User: The target is a DUF306 domain-containing protein from Trypanosomatidae: MEMKSLIGKYRVLSVNGRPAPAGVTVEFKPGENSGTIQMHAKVANFMNGQLKLGNRKLSGTLVSTMMLGSDDLMNIENALSQGFMDGMAYTVHDGGKLTLKSNTHTIKLVPA

The starting nanobody is: EVQLVESGGGVVQPGGSLRLSCAASGFTISTFNLYWYRQAAGIERELIASITPEGRTNYVDSVKGRFTISRDNSENTMYLQMNSLRAEDTGLYYCTAREAIPVGPGLYLWKWYWGQGTLVTVSS

Predicted structure:
């Protein structure tokens, strides 16, 4: 199943070429419904969403806590929330590395 | 219908100034986080400035000290004052708004709205 290549915990390396702070993670688990994947992210806030998987994109809105973080952390939260709302193309690379790409952001991740 | 419409772009010499406007309709900006992004040809959009409903501003290093984001809730409009413009500031400038909708204790659903962009060209 194509979803299996996405399942797991990742560390965010960069957003649009800007290195991410340490400790920023994204985890994908099987979703509650067919064709969905659950996303959990730890940035400044804890962010969660049920994402639809289709046409090699992940899409959905996120629910989050509302804490202030550094500019870098807030930029990552914006990238995740904007990107999934618009639809994120995903590419799985050798070694389980992951690239998520939206109209506005490219996010690079590695297995955590 | 929610709309964000950017204006004020144009051609300017290096060292010059421009003031961009982002007029909102279909919602009131007073409770929204607002942002400016820019996109140079062939590269991805870059967040450059943000302003919270409370007026707290943040800037990326490349524009800090030269650009000022502001909001006028009575005119339902956000602005970007751009001073000391450089050739690398050339690009399409977008405004965006983030809505945080409460869905439970301490939990918010985030929705994003985008404008169509206004072009800024810095050239001699």
């Amino acid at each position: 199943m194509e979803m299996k290549s996405l399942i797991g915990k990742y560390r965010v390396l960069s957003v649009n070429g800007r290195p991410a702070p340490a400790g920023v993670t994204v985890e994908f688990k099987p979703g509650e419904n067919s064709g969905t994947i659950q996303m959990h992210a730890k940035v400044a806030n804890f962010m969660n969403g049920q994402l639809k998987l289709g046409n090699r994109k992940l899409s959905g809105t996120l629910v989050s806590t509302m804490m202030l973080g550094s500019d870098d952390l807030m930029n990552i939260e914006n990238a995740l929330s904007q990107g999934f709302m618009d639809g994120m193309a995903y590419t799985v690379h050798d070694g389980g590395k992951l690239t998520l790409k939206s109209n506005t952001h490219t996010i690079k991740l590695v297995p955590a | 219908e929610v709309q964000l419409v950017e204006s004020g772009g144009g051609v300017v010499q290096p060292g010059g100034s421009l003031r961009l406007s982002c007029a909102a309709s279909g919602f009131t900006i007073s409770t929204f986080n607002l942002y400016w992004y820019r996109q140079a040809a062939g590269i991805e959009r870059e967040l450059i400035a943000s302003i919270t409903p409370e007026g707290r501003t943040n800037y990326v290093d490349s524009v800090k000290g030269r650009f000022t984001i502001s909001r006028d809730n009575s005119e339902n409009t956000m602005y970007l004052q751009m001073n000391s413009l450089r050739a690398e500031d050339t690009g399409l400038y977008y405004c965006t708004a983030r809505e945080a909708i409460p869905v439970g204790p301490g939990l918010y659903l985030w929705k994003w709205y985008w404008g169509q962009g206004t072009l800024v060209t810095v050239s001699s």

Where is the site?

Advisor: It includes a target strand around Leu62 to Ser64, a helical surface from Asp71 to Asp86, and residues near Thr104. All structures and outcomes here are computed, not measured. Numbering runs sequentially along each chain, without an antibody scheme. The starting nanobody, our first baseline, has no reliable predicted pose.

User: What does Asn58Arg/Leu107Lys/Leu109Tyr/Lys111Ile do to the nanobody?

Advisor: Asn58 is in CDR2 and the others in CDR3, with no assignable contacts. The set is predicted to diminish binding. This design also lacks a reliable pose, so contacts cannot explain why.

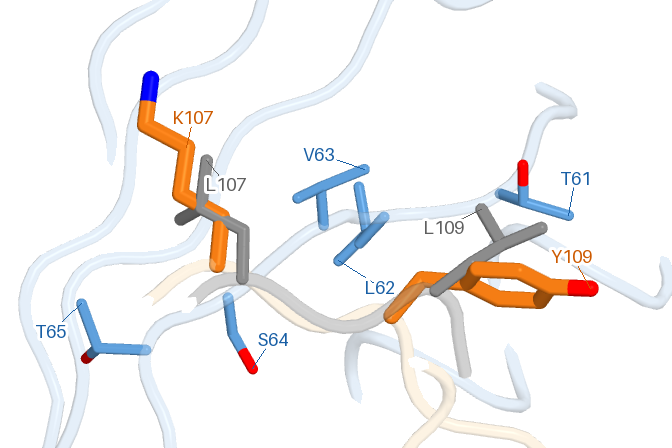
Leu109Tyr and Leu107Lys, old side chains gray and new ones orange, with target Thr61 to Thr65 in blue. Each close-up shows one of several predicted models, with close polar atoms joined by dashes; the text follows the consensus of the predictions, so the two can differ.

User: And Tyr35Ile?

Advisor: Tyr35, in CDR1, has no defined partner in the baseline. The mutation is predicted to be harmful, and the placement stays too uncertain to suggest a cause.

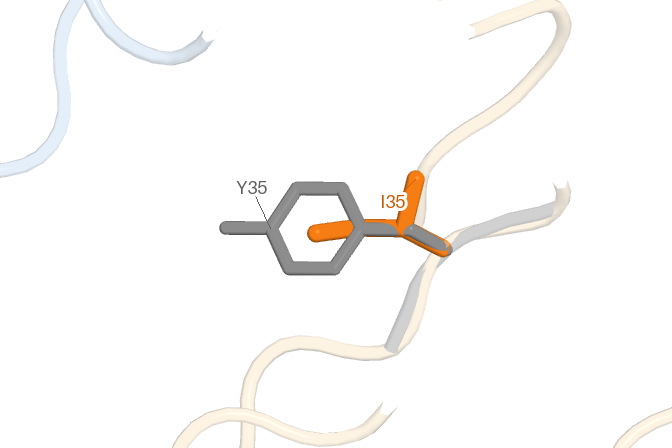
Tyr35Ile, with the old binder laid onto the new pose and no target residue near enough to draw.

User: What about Leu107Thr?

Advisor: Leu107's contacts are likewise unknown. The smaller, polar threonine is predicted to diminish binding, again without an interpretable pose.

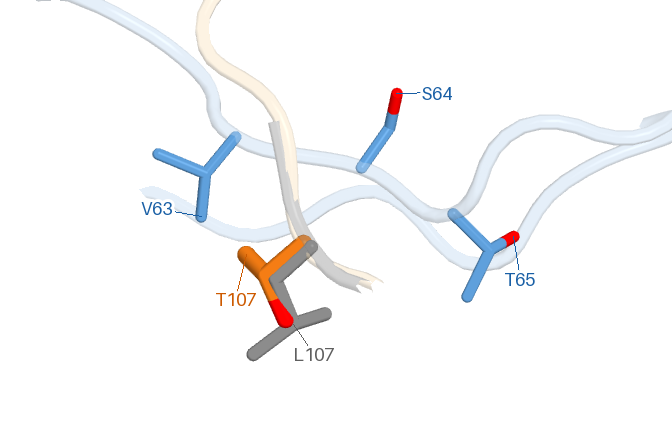
Leu107Thr with target Val63, Ser64 and Thr65.

User: And Trp110Leu?

Advisor: Trp110 sits in CDR3, its partners undefined. Leucine is predicted to boost binding greatly, and this design becomes the baseline. A confident pose emerges, with Leu110 making a backbone-to-backbone hydrogen bond to target Leu62 and resting against Ser64 and Ser81. Tryptophan may be too bulky to fit between the target's strand and helix.

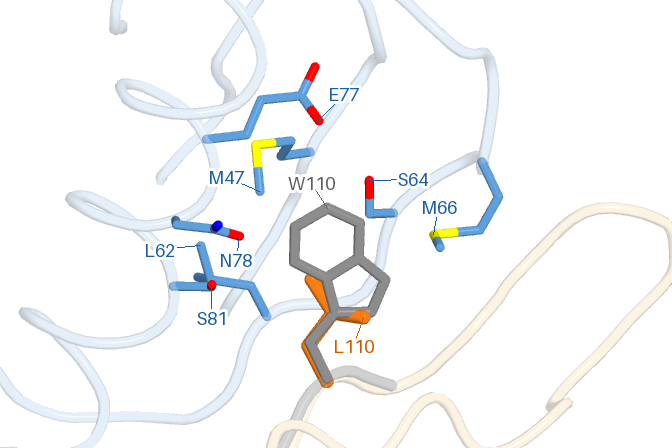
Trp110Leu with target residues including Leu62, Ser64 and Ser81.

User: How does Tyr35Glu/Arg98Asn/Gly106Lys/Leu109Ile fare?

Advisor: Tyr35 and CDR3's Arg98 both hydrogen-bond to target Asn78. Gly106 grazes target Ser64 to Met66, and Leu109 grazes Thr61 to Val63. The set is predicted to be very harmful, and the pose becomes uncertain. Losing the bonds to Asn78 is a plausible cause, though no mutation is isolated.

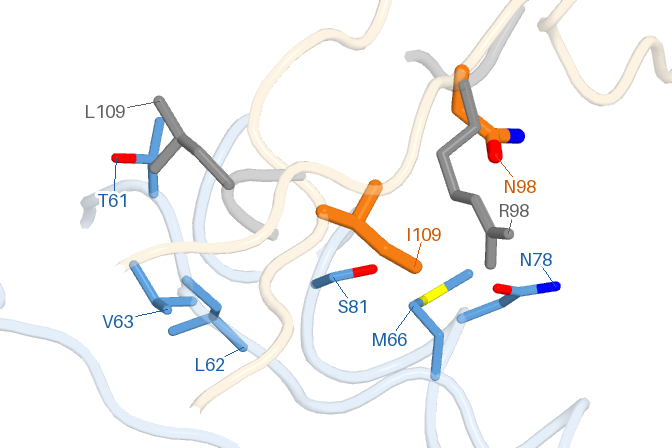
Leu109Ile and Arg98Asn laid onto the earlier pose, with target residues including Val63 and Asn78.

User: And Ala100Ser?

Advisor: Ala100, in CDR3, lies against target Met66. Serine is predicted to be harmless, with no gain, so alanine stays. Serine only brushes Met66, suggesting that this contact matters little.

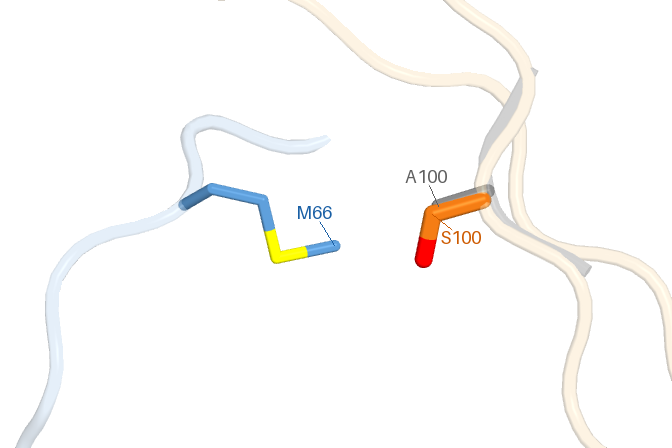
Ala100Ser with target Met66.

User: What about Leu107His/Tyr108Ser/Leu109Met/Leu110Val?

Advisor: This stretch follows the target strand. Leu107 touches target Val63, Tyr108 bonds to Ser64's backbone and covers Met66, Leu109 skims the strand, and Leu110 holds Leu62, Ser64 and Ser81. The design is predicted to diminish binding sharply. No dependable pose remains, perhaps because too much hydrophobic packing goes at once.

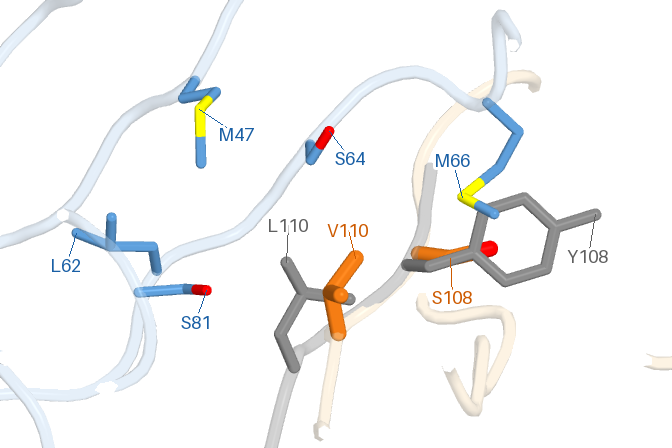
Leu110Val and Tyr108Ser with target Met47, Leu62, Ser64, Met66 and Ser81.

User: And Tyr108Phe?

Advisor: Tyr108 pairs with the backbone of target Ser64 and leans on Met66. Predicted binding is essentially unchanged, so the baseline stands. Phenylalanine keeps both contacts, so the hydroxyl appears dispensable.

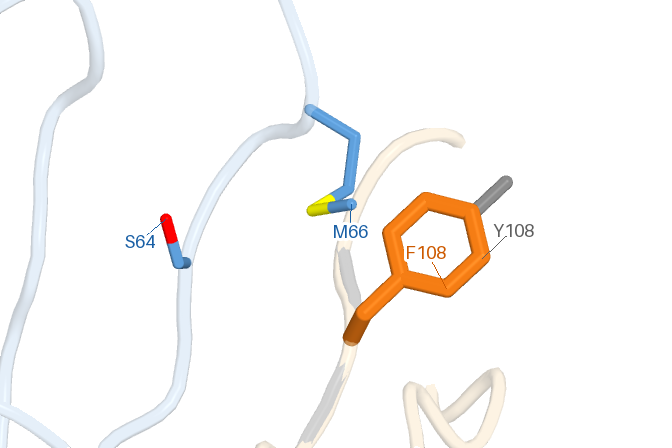
Tyr108Phe with target Ser64 and Met66.

User: What does Ile29Phe do?

Advisor: Ile29, in CDR1, makes no consistent target contact. The mutation is predicted to be helpful and joins the baseline. Phenylalanine makes none either, so contacts do not explain the gain; it may influence the loop's shape.

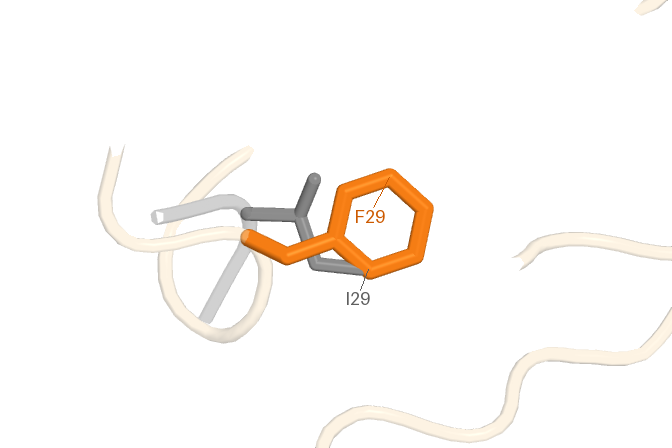
Ile29Phe, with no target residue near enough to draw.

User: And Asn58Tyr/Ala100Asp/Tyr108Ile/Lys111Ile?

Advisor: In this baseline, Asn58 just reaches target Asp71 and Ala100 just reaches Met66. Tyr108 holds target Ser64 and Met66, and Lys111 lies against Met85. Together the mutations are predicted to boost binding, and all four carry forward.

Tyr58 packs against target Asp71, while Asp100 has no lasting partner. Ile108 and Ile111 keep the old contacts and add packing on target Ser64 and Thr61, respectively. Binder Leu107, Leu109 and Trp114 also gain contacts with target Thr65, Val63 and Gln82, in that order. Beta-branched isoleucines favor an extended backbone and may steady the strand pairing, but the credit belongs to the whole set.

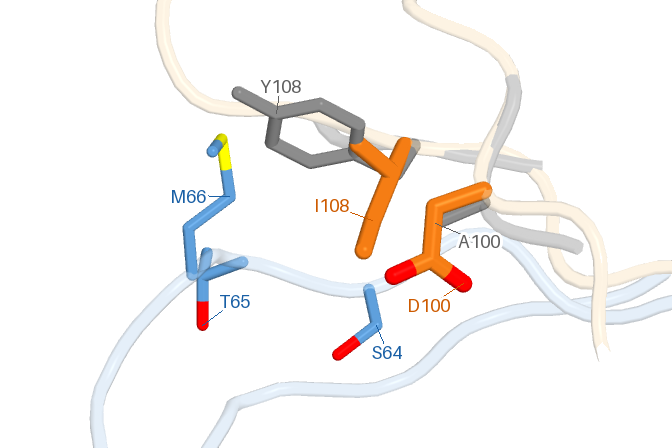
Tyr108Ile and Ala100Asp with target Ser64, Thr65 and Met66.

User: What about Trp112Leu?

Advisor: Trp112, in CDR3, spans target Asn78, Ser81, Gln82 and Met85 and hydrogen-bonds to Ser81. Leucine is predicted to be very harmful. It reaches only Asn78 and Gln82, and binder residues 109 to 111 lose some packing along the strand. A new salt bridge from binder Arg56 to target Asp71 does not compensate. The broad indole probably anchors the loop.

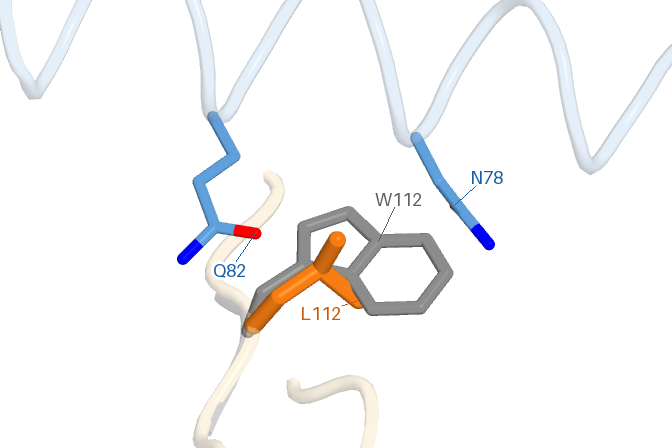
Trp112Leu with target Asn78 and Gln82, the old binder laid onto the new pose.

User: And Trp112Asn?

Advisor: This replaces the same indole on the target helix and is predicted to diminish binding greatly. Asn112 bonds to target Ser81's backbone but packs only against Gln82. Binder Tyr35 and Tyr37 gain contacts, while Arg98 loses target Asn78, and Val103 and Leu109 leave target Val63. A hydrogen bond apparently cannot replace the ring's surface.

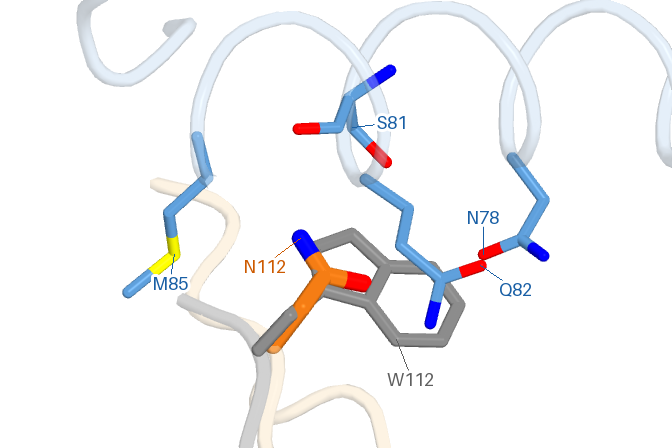
Trp112Asn with target Asn78, Ser81, Gln82 and Met85.

User: How does Arg98Tyr/Leu109Phe/Ile111Leu/Trp112Tyr fare?

Advisor: Arg98 bonds to target Asn78, Leu109 touches Val63, Ile111 touches Thr61 and Met85, and Trp112 covers the helix. The set is predicted to be very harmful, leaving no trustworthy pose. Disturbing helix and strand contacts together may be responsible.

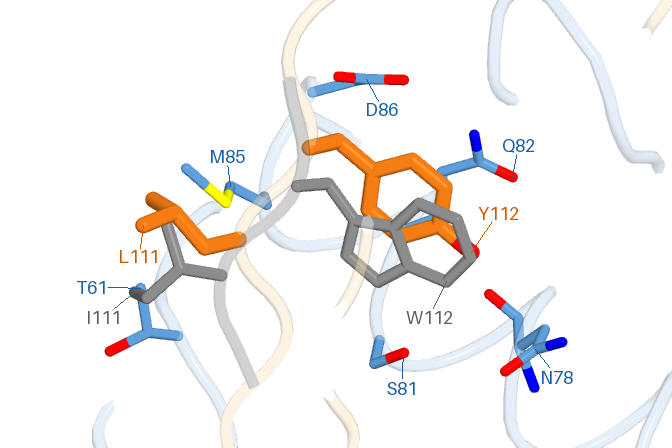
Trp112Tyr and Ile111Leu laid onto the earlier pose, with target residues including Thr61, Ser81 and Met85.

User: And Phe32Leu?

Advisor: Phe32, in CDR1, has no stable target partner. Leucine is predicted to be harmless but no better, so it is not kept. It too stays clear of the target, and binder Trp114 loses its contact with target Gln82 at little apparent cost.

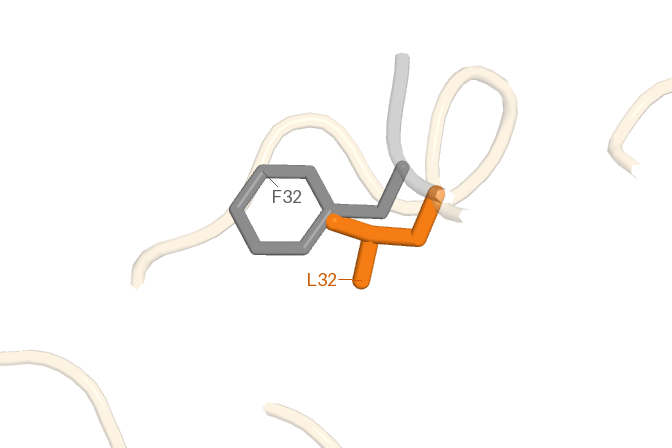
Phe32Leu, with no target residue near enough to draw.

User: What does Tyr35Phe do?

Advisor: Tyr35 now only grazes target Asn78. Removing its hydroxyl is predicted to boost binding, giving a new baseline. Phe35 settles against Asn78, and binder Tyr37 gains packing on target His105. The ring may sit more snugly without the hydroxyl.

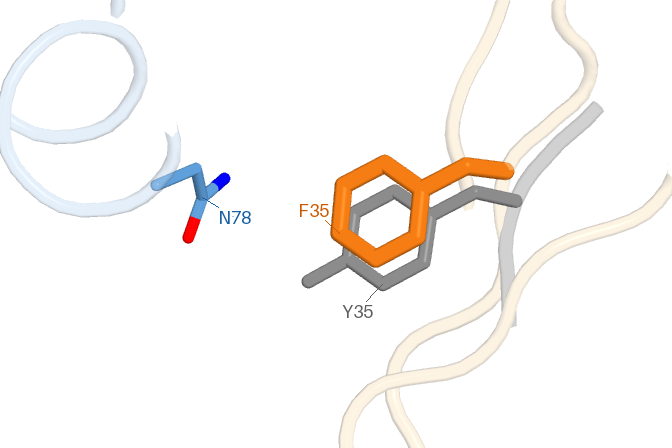
Tyr35Phe with target Asn78.

User: And Leu110Tyr?

Advisor: Leu110 bonds to target Leu62's backbone and nestles against Ser64 and Ser81. Tyrosine is predicted to be harmful. It keeps those contacts and reaches target Met47, but binder Ile108 loses its packing on Ser64. As with tryptophan here, a large ring may crowd the strand pairing.

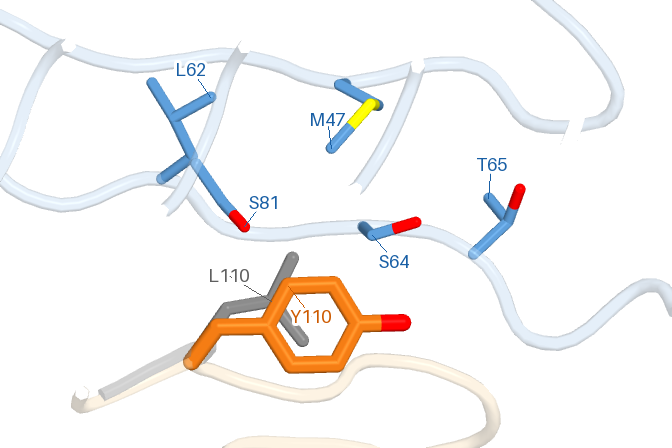
Leu110Tyr with target Met47, Leu62, Ser64, Thr65 and Ser81.

User: What about Tyr58His/Arg98Ser/Ile108Val/Leu110Val?

Advisor: Tyr58 lies against target Asp71, Arg98 bonds to Asn78, and Ile108 and Leu110 grip the strand. The design is predicted to diminish binding sharply. Both valines keep their backbone bonds, but Val110 loses target Ser64, His58 scarcely reaches Asp71, and Ser98 has no consistent partner. Binder Phe35 and Tyr37 also lose packing. Backbone pairing seems insufficient with these smaller side chains.

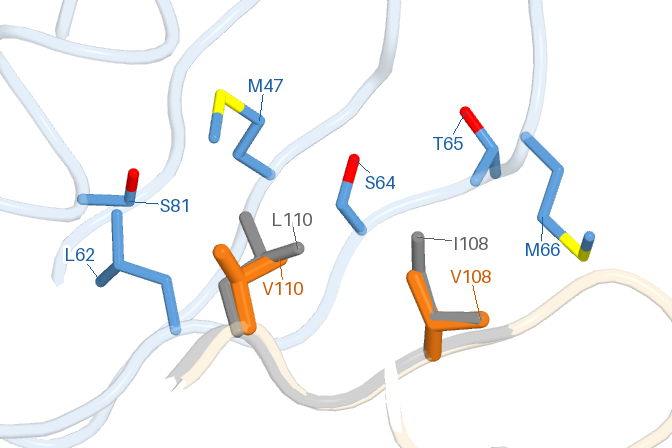
Ile108Val and Leu110Val with target residues including Leu62, Ser64, Met66 and Ser81.

User: And Arg98Thr?

Advisor: Arg98 donates a hydrogen bond to target Asn78. Threonine is predicted to be very harmful. It makes no lasting target contact and is probably too short to reach, which suggests that losing arginine also contributes to the combined designs' poor outcomes.

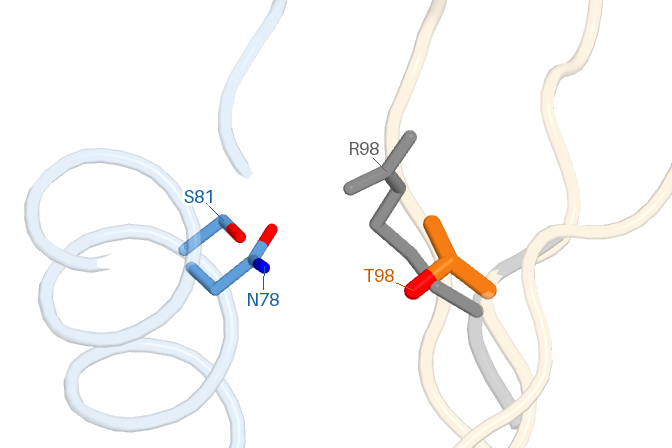
Arg98Thr with target Asn78 and Ser81.

User: What does Trp112Thr do?

Advisor: Trp112 covers the target helix from Asn78 to Met85 and bonds to Ser81. Threonine is predicted to diminish binding greatly. It touches only Gln82, consistent with a need for a large ring here.

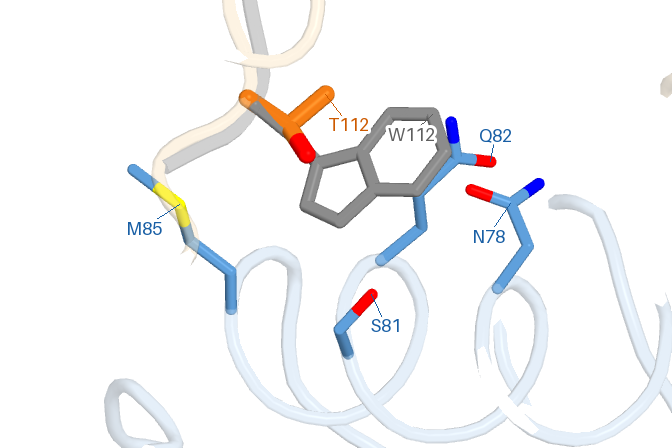
Trp112Thr with target Asn78, Ser81, Gln82 and Met85.

User: Which design comes out best?

Advisor: The one carrying Ile29Phe/Tyr35Phe/Asn58Tyr/Ala100Asp/Tyr108Ile/Trp110Leu/Lys111Ile, which has a confident interface and is predicted to bind far better than the start.

Its sequence is: EVQLVESGGGVVQPGGSLRLSCAASGFTFSTFNLFWYRQAAGIERELIASITPEGRTYYVDSVKGRFTISRDNSENTMYLQMNSLRAEDTGLYYCTAREDIPVGPGLILLIWYWGQGTLVTVSS

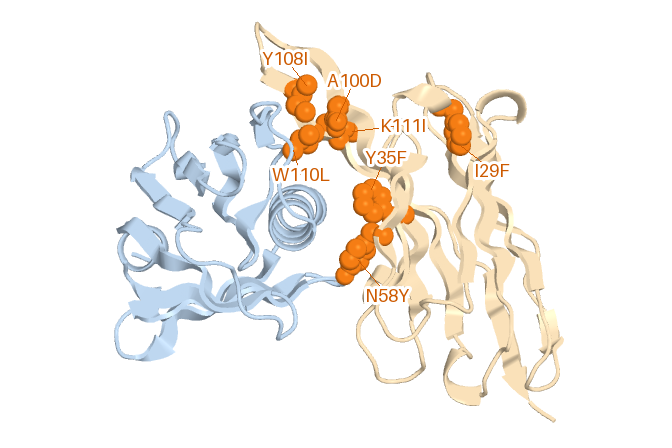
The final complex, with the target pale blue, the binder pale orange and side chains that differ from the start as orange spheres.

User: What does this target want from a binder?

Advisor: The predictions favor an extended, hydrophobic CDR3 whose residues 108 and 110 pair with the backbone of target Ser64 and Leu62. Position 108 accepts an aromatic ring or isoleucine against target Met66, whereas 110 prefers leucine to larger rings. On the target helix, they favor Trp112's broad indole, Arg98's long reach to Asn78, and Phe35 packed against that same residue.

Tyr58 and Ile111 add packing, though their benefit appears only within a group, and Phe29 is favored without touching the target. The binder's framework contributes too: Tyr37 and Trp114 hydrogen-bond to target Gln82 and Asp86, Glu44 forms a salt bridge with target Lys101, and Arg45 pairs with target Asn103's backbone, although no mutation tests these.

The predictions argue against bulky aromatics at 110, smaller side chains at 112, replacing Arg98, and stripping hydrophobic side chains from the stretch that follows the target strand.